The binder covers a small patch near the N-terminus of a eukaryotic dCTP deaminase, where the end of a helix lies beside a short strand and a loop. The binder is a nanobody, and both chains are numbered sequentially, not by an antibody scheme. All structures and binding effects described here are computed, not measured.

Target sequence: MSVLSRDEILKSLASGEIKITPGYEEKSIGAASIDLTLSNEFRVFKKRDNNDTIIVSESINYQDFSDFSLLKEGERFILEPGHMCLGITEETIELSPKLCGLLEGRSRFARMGLFVHISAGFMNPGIKNRQVLEIFNASSNRLELVPGTKICQFVFMELKGTAVYHGRFENNKL

Starting nanobody: EVQLVESGGGVVQPGGSLRLSCVASRIIVSRKNMAWYRQTPGNQRDWLATIFKSGLLVYADSVKGRFTVSRDNAKNTVYLQMNSLRPEDTALYYCRDNNDDYWGQGTLVTVSS

Here is the predicted structure of the unmutated complex.
Amino acid sequence: MSVLSRDEILKSLASGEIKITPGYEEKSIGAASIDLTLSNEFRVFKKRDNNDTIIVSESINYQDFSDFSLLKEGERFILEPGHMCLGITEETIELSPKLCGLLEGRSRFARMGLFVHISAGFMNPGIKNRQVLEIFNASSNRLELVPGTKICQFVFMELKGTAVYHGRFENNKL
Amino acid sequence: EVQLVESGGGVVQPGGSLRLSCVASRIIVSRKNMAWYRQTPGNQRDWLATIFKSGLLVYADSVKGRFTVSRDNAKNTVYLQMNSLRPEDTALYYCRDNNDDYWGQGTLVTVSS
């Protein structure tokens, strides 16, 4: 399994083994990744009543713990210190069955205490979805998240062997 | 409606050259990533080359050095220059708008030994 360099990312885009909708800027393609754009769609985690204890199980619906928030043009999302939100990329990433991916934060934001996509970074072969972002403010300051920011990066990897991904068109939604 | 019309196919001897053209209507080729593919009977279409809207050129390893993609924005046309043709290059050649998934009808190239 190997990480695609810039030239290999370009070949995969050129051949259609990677598709990015609605598009991408060539300058967003780095040495071995492509930067992705924060949209105006968020989920805000809600405080539950009393001393609620949540039993973690496979049947849990994560949307039960947060509220959807759509920002108007010019609005910014305020993320309090020590709090988390969900965001989502503007881009839809479609991978051929021969490619998988890793969604990563960018060091420029991590070094100011903004952790982008802290967990669950692996992207299965054959996906066609927008990328949900787990965003955490580890700083002591309120942070304003601005839609349109190149907030994260996507690393493409060749799959060695064959894998059948169950639930291929399962929606990635907030 | 979008149309991509390929032309320039024909019969050539091994080592020969052909220039294929793809004339587009209802899209502007300079605003799209335009690509060439080919297909032999019973096989999937093989990607050959793409010209990105930026002008960046990317080639499949199998044709690098022999094939050149270009475009003429004034004529809204994409070209594929094929040199040093081999019998293995015999195929139906397609032009594609890779952004919007529009395909042409294809032009046949036959390299007879």

At the start, the nanobody's Trp47, Thr50 and Asn98 hydrogen-bond to the backbone of target Ala14, while Phe52 and Val58 rest against the same helix. Binder Asp61 and Asp101 form salt bridges with target Lys11 and Lys19, respectively. Each design mutates the parent sequence, meaning the best one so far.

## Design 1

S54M/N98Q reads as a large loss in predicted affinity. In the parent, Ser54 hydrogen-bonds to target Glu26 and Asn98 to the Ala14 backbone. Methionine cannot replace the serine hydroxyl, but the mutant has no reliable modelled position, so neither mutation can be singled out.

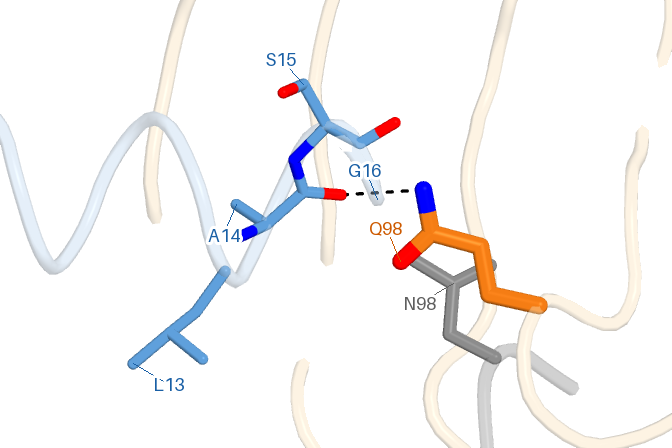
N98Q beside target Leu13 to Gly16, with the old side chain gray, the new one orange and the target blue. Only one of the repeated predictions is pictured each time, with dashes for its possible hydrogen bonds; the description keeps to bonds found in a majority of the models.

## Design 2

Once S54G/Y59N/D101N is in the sequence, affinity is expected to be far lower. The mutations remove the hydroxyl that meets target Glu26 and the charge that pairs with Lys19; binder Tyr59 only grazes target Lys11. Losing both polar links may explain why no convincing complex emerges.

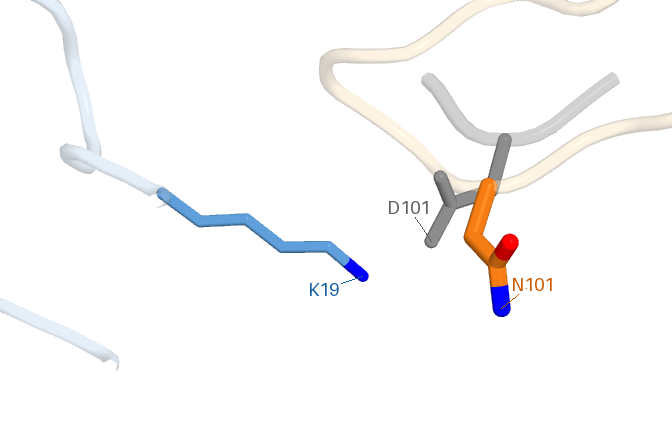
D101N beside target Lys19.

## Design 3

The prediction is that N33D/F52L/N98Q strengthens binding. Asn33 hardly reaches target Tyr24, whereas Asp33 lies against it and forms a hydrogen bond, a role suited to a carboxylate acceptor. Binder Lys53 also settles against this tyrosine. Leu52 keeps contact with target Ala14 but gives up Leu13, and Gln98 preserves the bond to the Ala14 backbone.

Engaging Tyr24 plausibly outweighs the accompanying loss of binder Asp61's salt bridge. This design becomes the parent sequence.

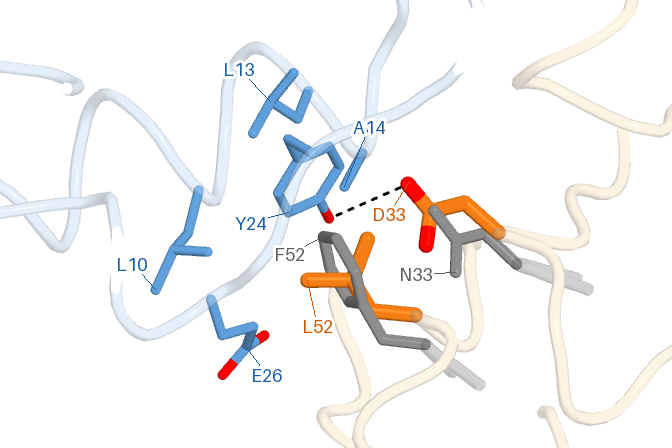
F52L and N33D among target Leu13, Ala14 and Tyr24.

## Design 4

Modelling places V58K/R96G/D101S far below the parent sequence. Removing Arg96 should ease repulsion from target Lys19, which binder Asp101 now only brushes. However, V58K puts a positive charge where valine sits against target Lys11 and Ala14. That may be the greater cost, though the mutant's geometry is uncertain.

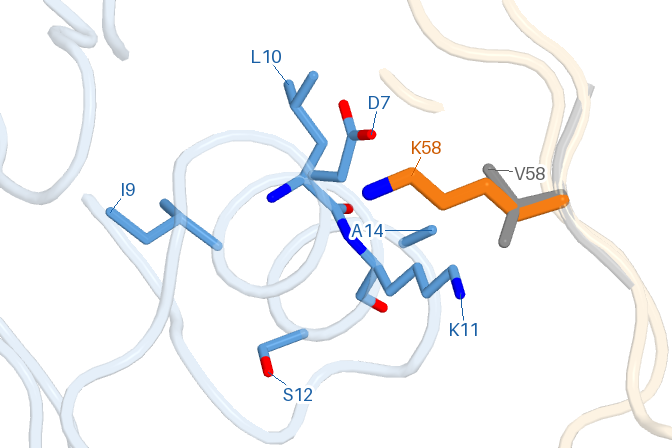
V58K overlaid on the parent's pose, near target Leu10, Lys11 and Ala14.

## Design 5

For L52V/V58P/R96P, the computed reading is a large loss in affinity, with no dependable binding arrangement. The parent's Leu52 and Val58 both cover target Ala14. Valine shortens the reach of position 52, and the two prolines, lacking backbone NH groups, may distort the binding face.

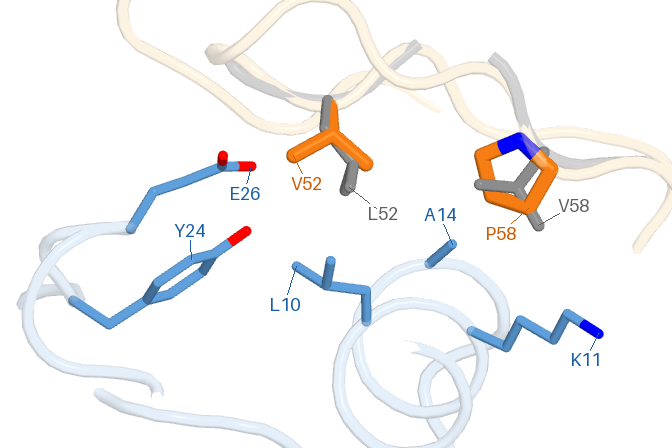
V58P and L52V overlaid on the parent's pose, near target Leu10, Lys11 and Ala14.

## Design 6

With L56E/V58Y in place, predicted affinity is about unchanged. Tyr58 keeps valine's contacts with target Lys11 and Ala14 and extends to Leu10. Glu56 gives up leucine's contact with Leu10 and brings a negative charge near target Glu26. The effects may cancel, and the parent is retained.

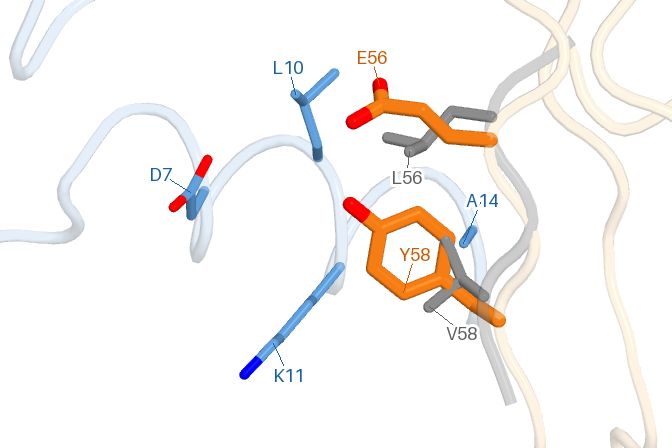
V58Y and L56E beside target Leu10, Lys11 and Ala14.

## Design 7

S54A/L56M/V58N is expected to weaken binding greatly, and the mutant cannot be placed with confidence. Alanine lacks serine's hydroxyl for target Glu26, methionine changes the shape offered to Leu10, and asparagine brings a polar amide to the methyl group of Ala14. Any of these could contribute.

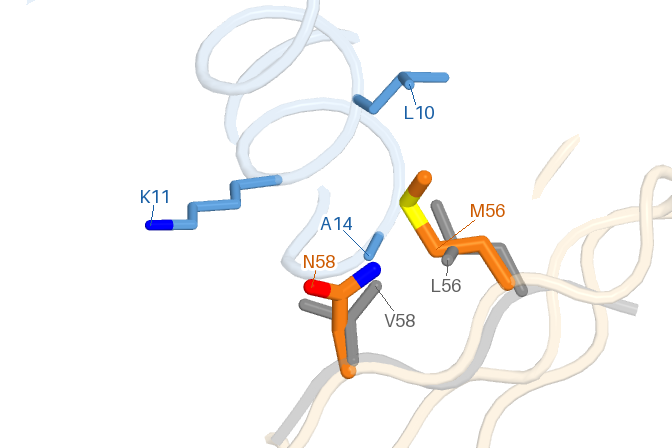
V58N and L56M beside target Leu10, Lys11 and Ala14.

## Design 8

Calculation puts L52I/V58P/R96F far below the parent sequence. Two side chains covering target Ala14 change shape, and the positive charge near target Lys19 gives way to a ring. With no trustworthy complex to inspect, a poorer fit against the helix is only a possibility.

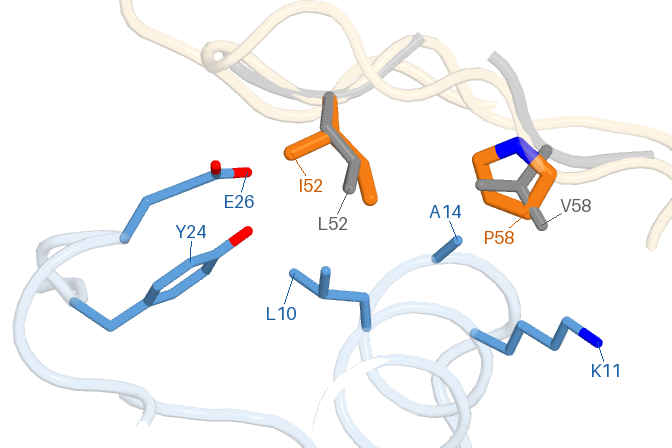
L52I and V58P overlaid on the parent's pose, near target Leu10, Lys11 and Ala14.

## Design 9

R31L/L52F/Q98N reads as a loss in predicted affinity. Position 31 makes no lasting target contact in either form, and Asn98 keeps the Ala14 backbone bond. Phe52 regains target Leu13 and Asp61 its salt bridge, but binder Asp33 loses its hydrogen bond to target Tyr24, and Lys53 its packing there. This suggests that holding Tyr24 is worth more than the recovered contacts.

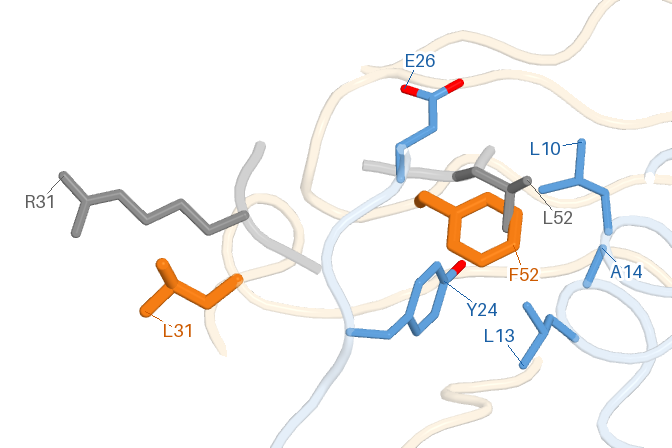
L52F and R31L with target Leu13, Ala14 and Tyr24.

## Design 10

Once D100R/D101H is introduced, computed affinity is higher. Asp100 has no steady partner, whereas Arg100 lies against target Pro22. His101 replaces a glancing contact with target Lys19 by a hydrogen bond to Thr21. Binder Asn99 adds a backbone hydrogen bond to Thr21 and meets Gly23.

This closer fit of CDR3 along the strand and loop apparently outweighs two losses: Ser54's bond to target Glu26 and Val58's packing against Lys11. Both mutations are carried forward.

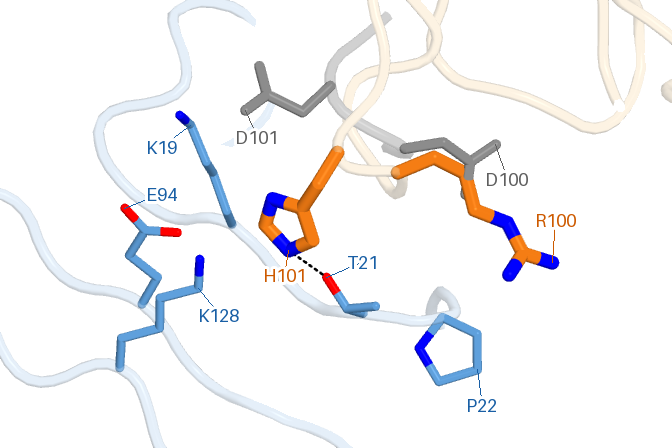
D101H and D100R beside target Lys19, Thr21 and Pro22.

## Design 11

The expectation is that K32Q/S54M/R96K strengthens binding. Ser54 now scarcely touches target Glu26, while the longer, nonpolar Met54 lies against both Glu26 and Leu10. Gln32 stays at the fringe of target Pro22, Lys96 remains near the like-charged Lys19, and binder His101 gains packing against target Thr21.

Met54 is a plausible contributor, although it is not tested alone. It also appears in the much poorer Design 1, where serine still has a hydrogen bond to lose, so its value may depend on context. All three mutations enter the parent sequence.

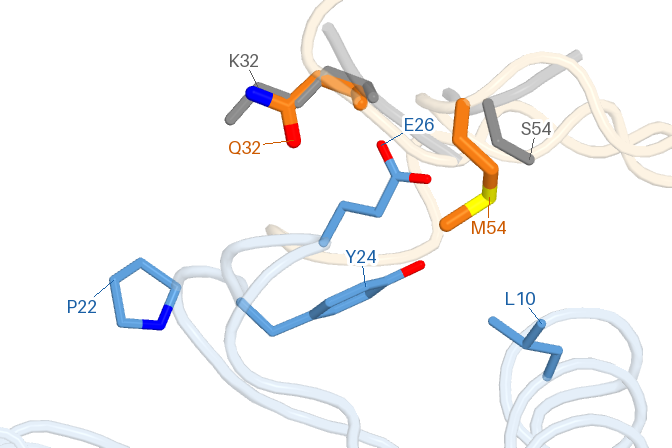
S54M and K32Q with target Leu10, Pro22 and Glu26.

## Design 12

Modelling ranks D33V/K53W below the parent sequence. Val33 loses aspartate's hydrogen bond and close contact with target Tyr24. Trp53 gives up lysine's bond to the Tyr24 backbone, but touches Leu10, Tyr24 and Glu26 and hydrogen-bonds to the last. Binder Gln98 and Asn99 also gain bonds to the target backbone.

Meanwhile, binder Leu52, Met54 and Leu56 lose their packing against Ala14, Glu26 and Leu10, respectively. The bulky indole may win its contacts at its neighbours' expense.

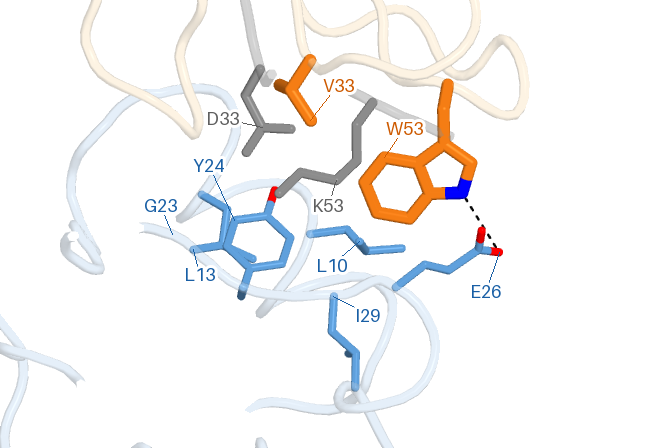
K53W and D33V among target Leu10, Tyr24 and Glu26.

## Design 13

For T50H/L52P/L56I, the predicted result is a large loss in affinity, with no well-defined complex. Thr50 both touches target Ala14 and bonds to its backbone, while Leu52 and Leu56 cover target Leu10. A larger histidine and a nearby proline could disrupt this close fit.

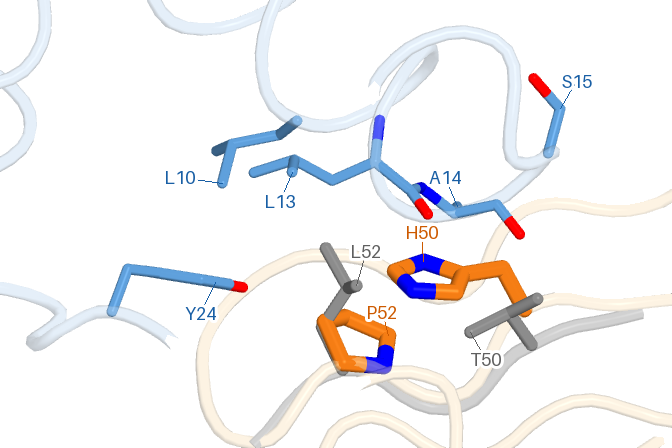
T50H and L52P overlaid on the parent's pose, near target Leu10, Ala14 and Ser15.

## Design 14

With L52H/M54R/H101Y in the sequence, affinity is expected to be far lower. Two nonpolar partners of target Leu10 become polar or charged, and tyrosine may be too long to reproduce His101's bond to target Thr21. No reliable structure is available to check either explanation.

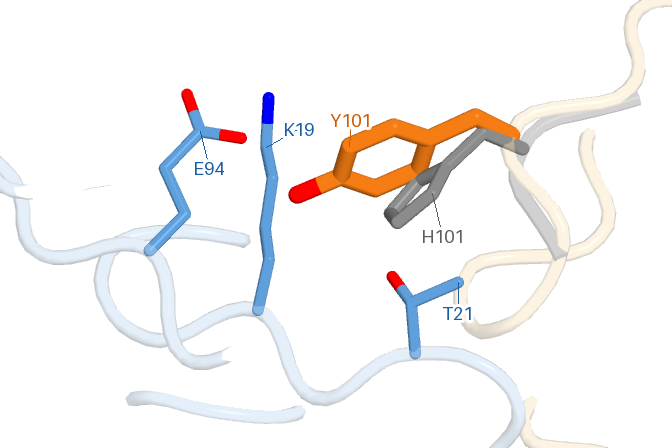
H101Y overlaid on the parent's pose, near target Lys19 and Thr21.

## Design 15

M54T/L56I is predicted to weaken binding. Thr54 still meets target Glu26 but no longer reaches Leu10, and Ile56 only skims Leu10 where leucine packs against it. Both replacements branch close to the backbone, which probably leaves this hydrophobic residue less well covered.

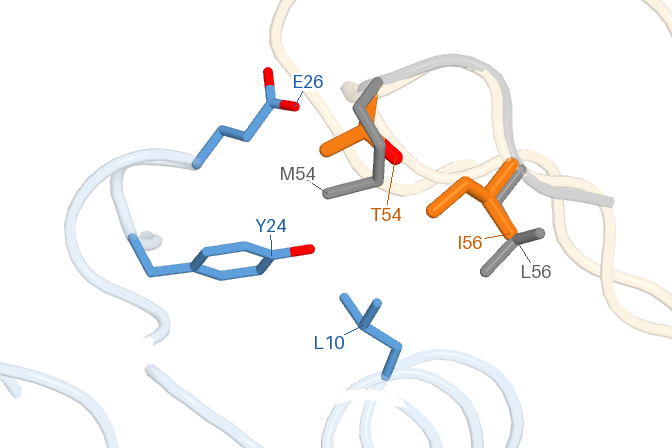
M54T and L56I beside target Leu10 and Glu26.

## What the surface favors

Design 11 is the best overall, with a confidently modelled interface and predicted binding far better than at the start. It carries K32Q/N33D/F52L/S54M/R96K/N98Q/D100R/D101H.

Final nanobody: EVQLVESGGGVVQPGGSLRLSCVASRIIVSRQDMAWYRQTPGNQRDWLATILKMGLLVYADSVKGRFTVSRDNAKNTVYLQMNSLRPEDTALYYCKDQNRHYWGQGTLVTVSS

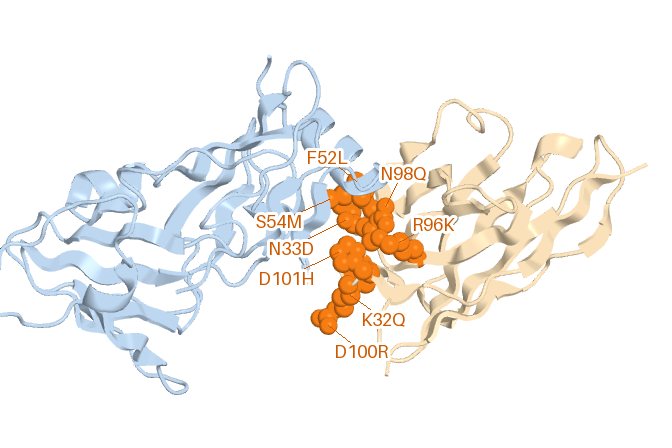
The final complex, with the target pale blue, the binder pale orange and side chains that differ from the start as orange spheres.

The predictions favor a binder that surrounds target Ala14, with hydrogen-bond donors for its backbone (Trp47, Thr50 and Gln98) and nonpolar cover from Leu52 and Val58. Target Leu10 is best served by hydrophobic side chains with enough reach, here Leu52, Met54 and Leu56. Along the strand and loop, polar partners are preferred: Asp33 and Lys53 for target Tyr24, and Asn99 and His101 for target Thr21.

The predictions disfavor designs that put proline in the binding face, place strongly polar residues at 52 or 58, or trade away the hold on Tyr24 or Leu10 without compensation. A positive charge at binder position 96 is tolerated despite nearby target Lys19. Because every design changes several residues, these preferences apply more securely to combinations than to single mutations.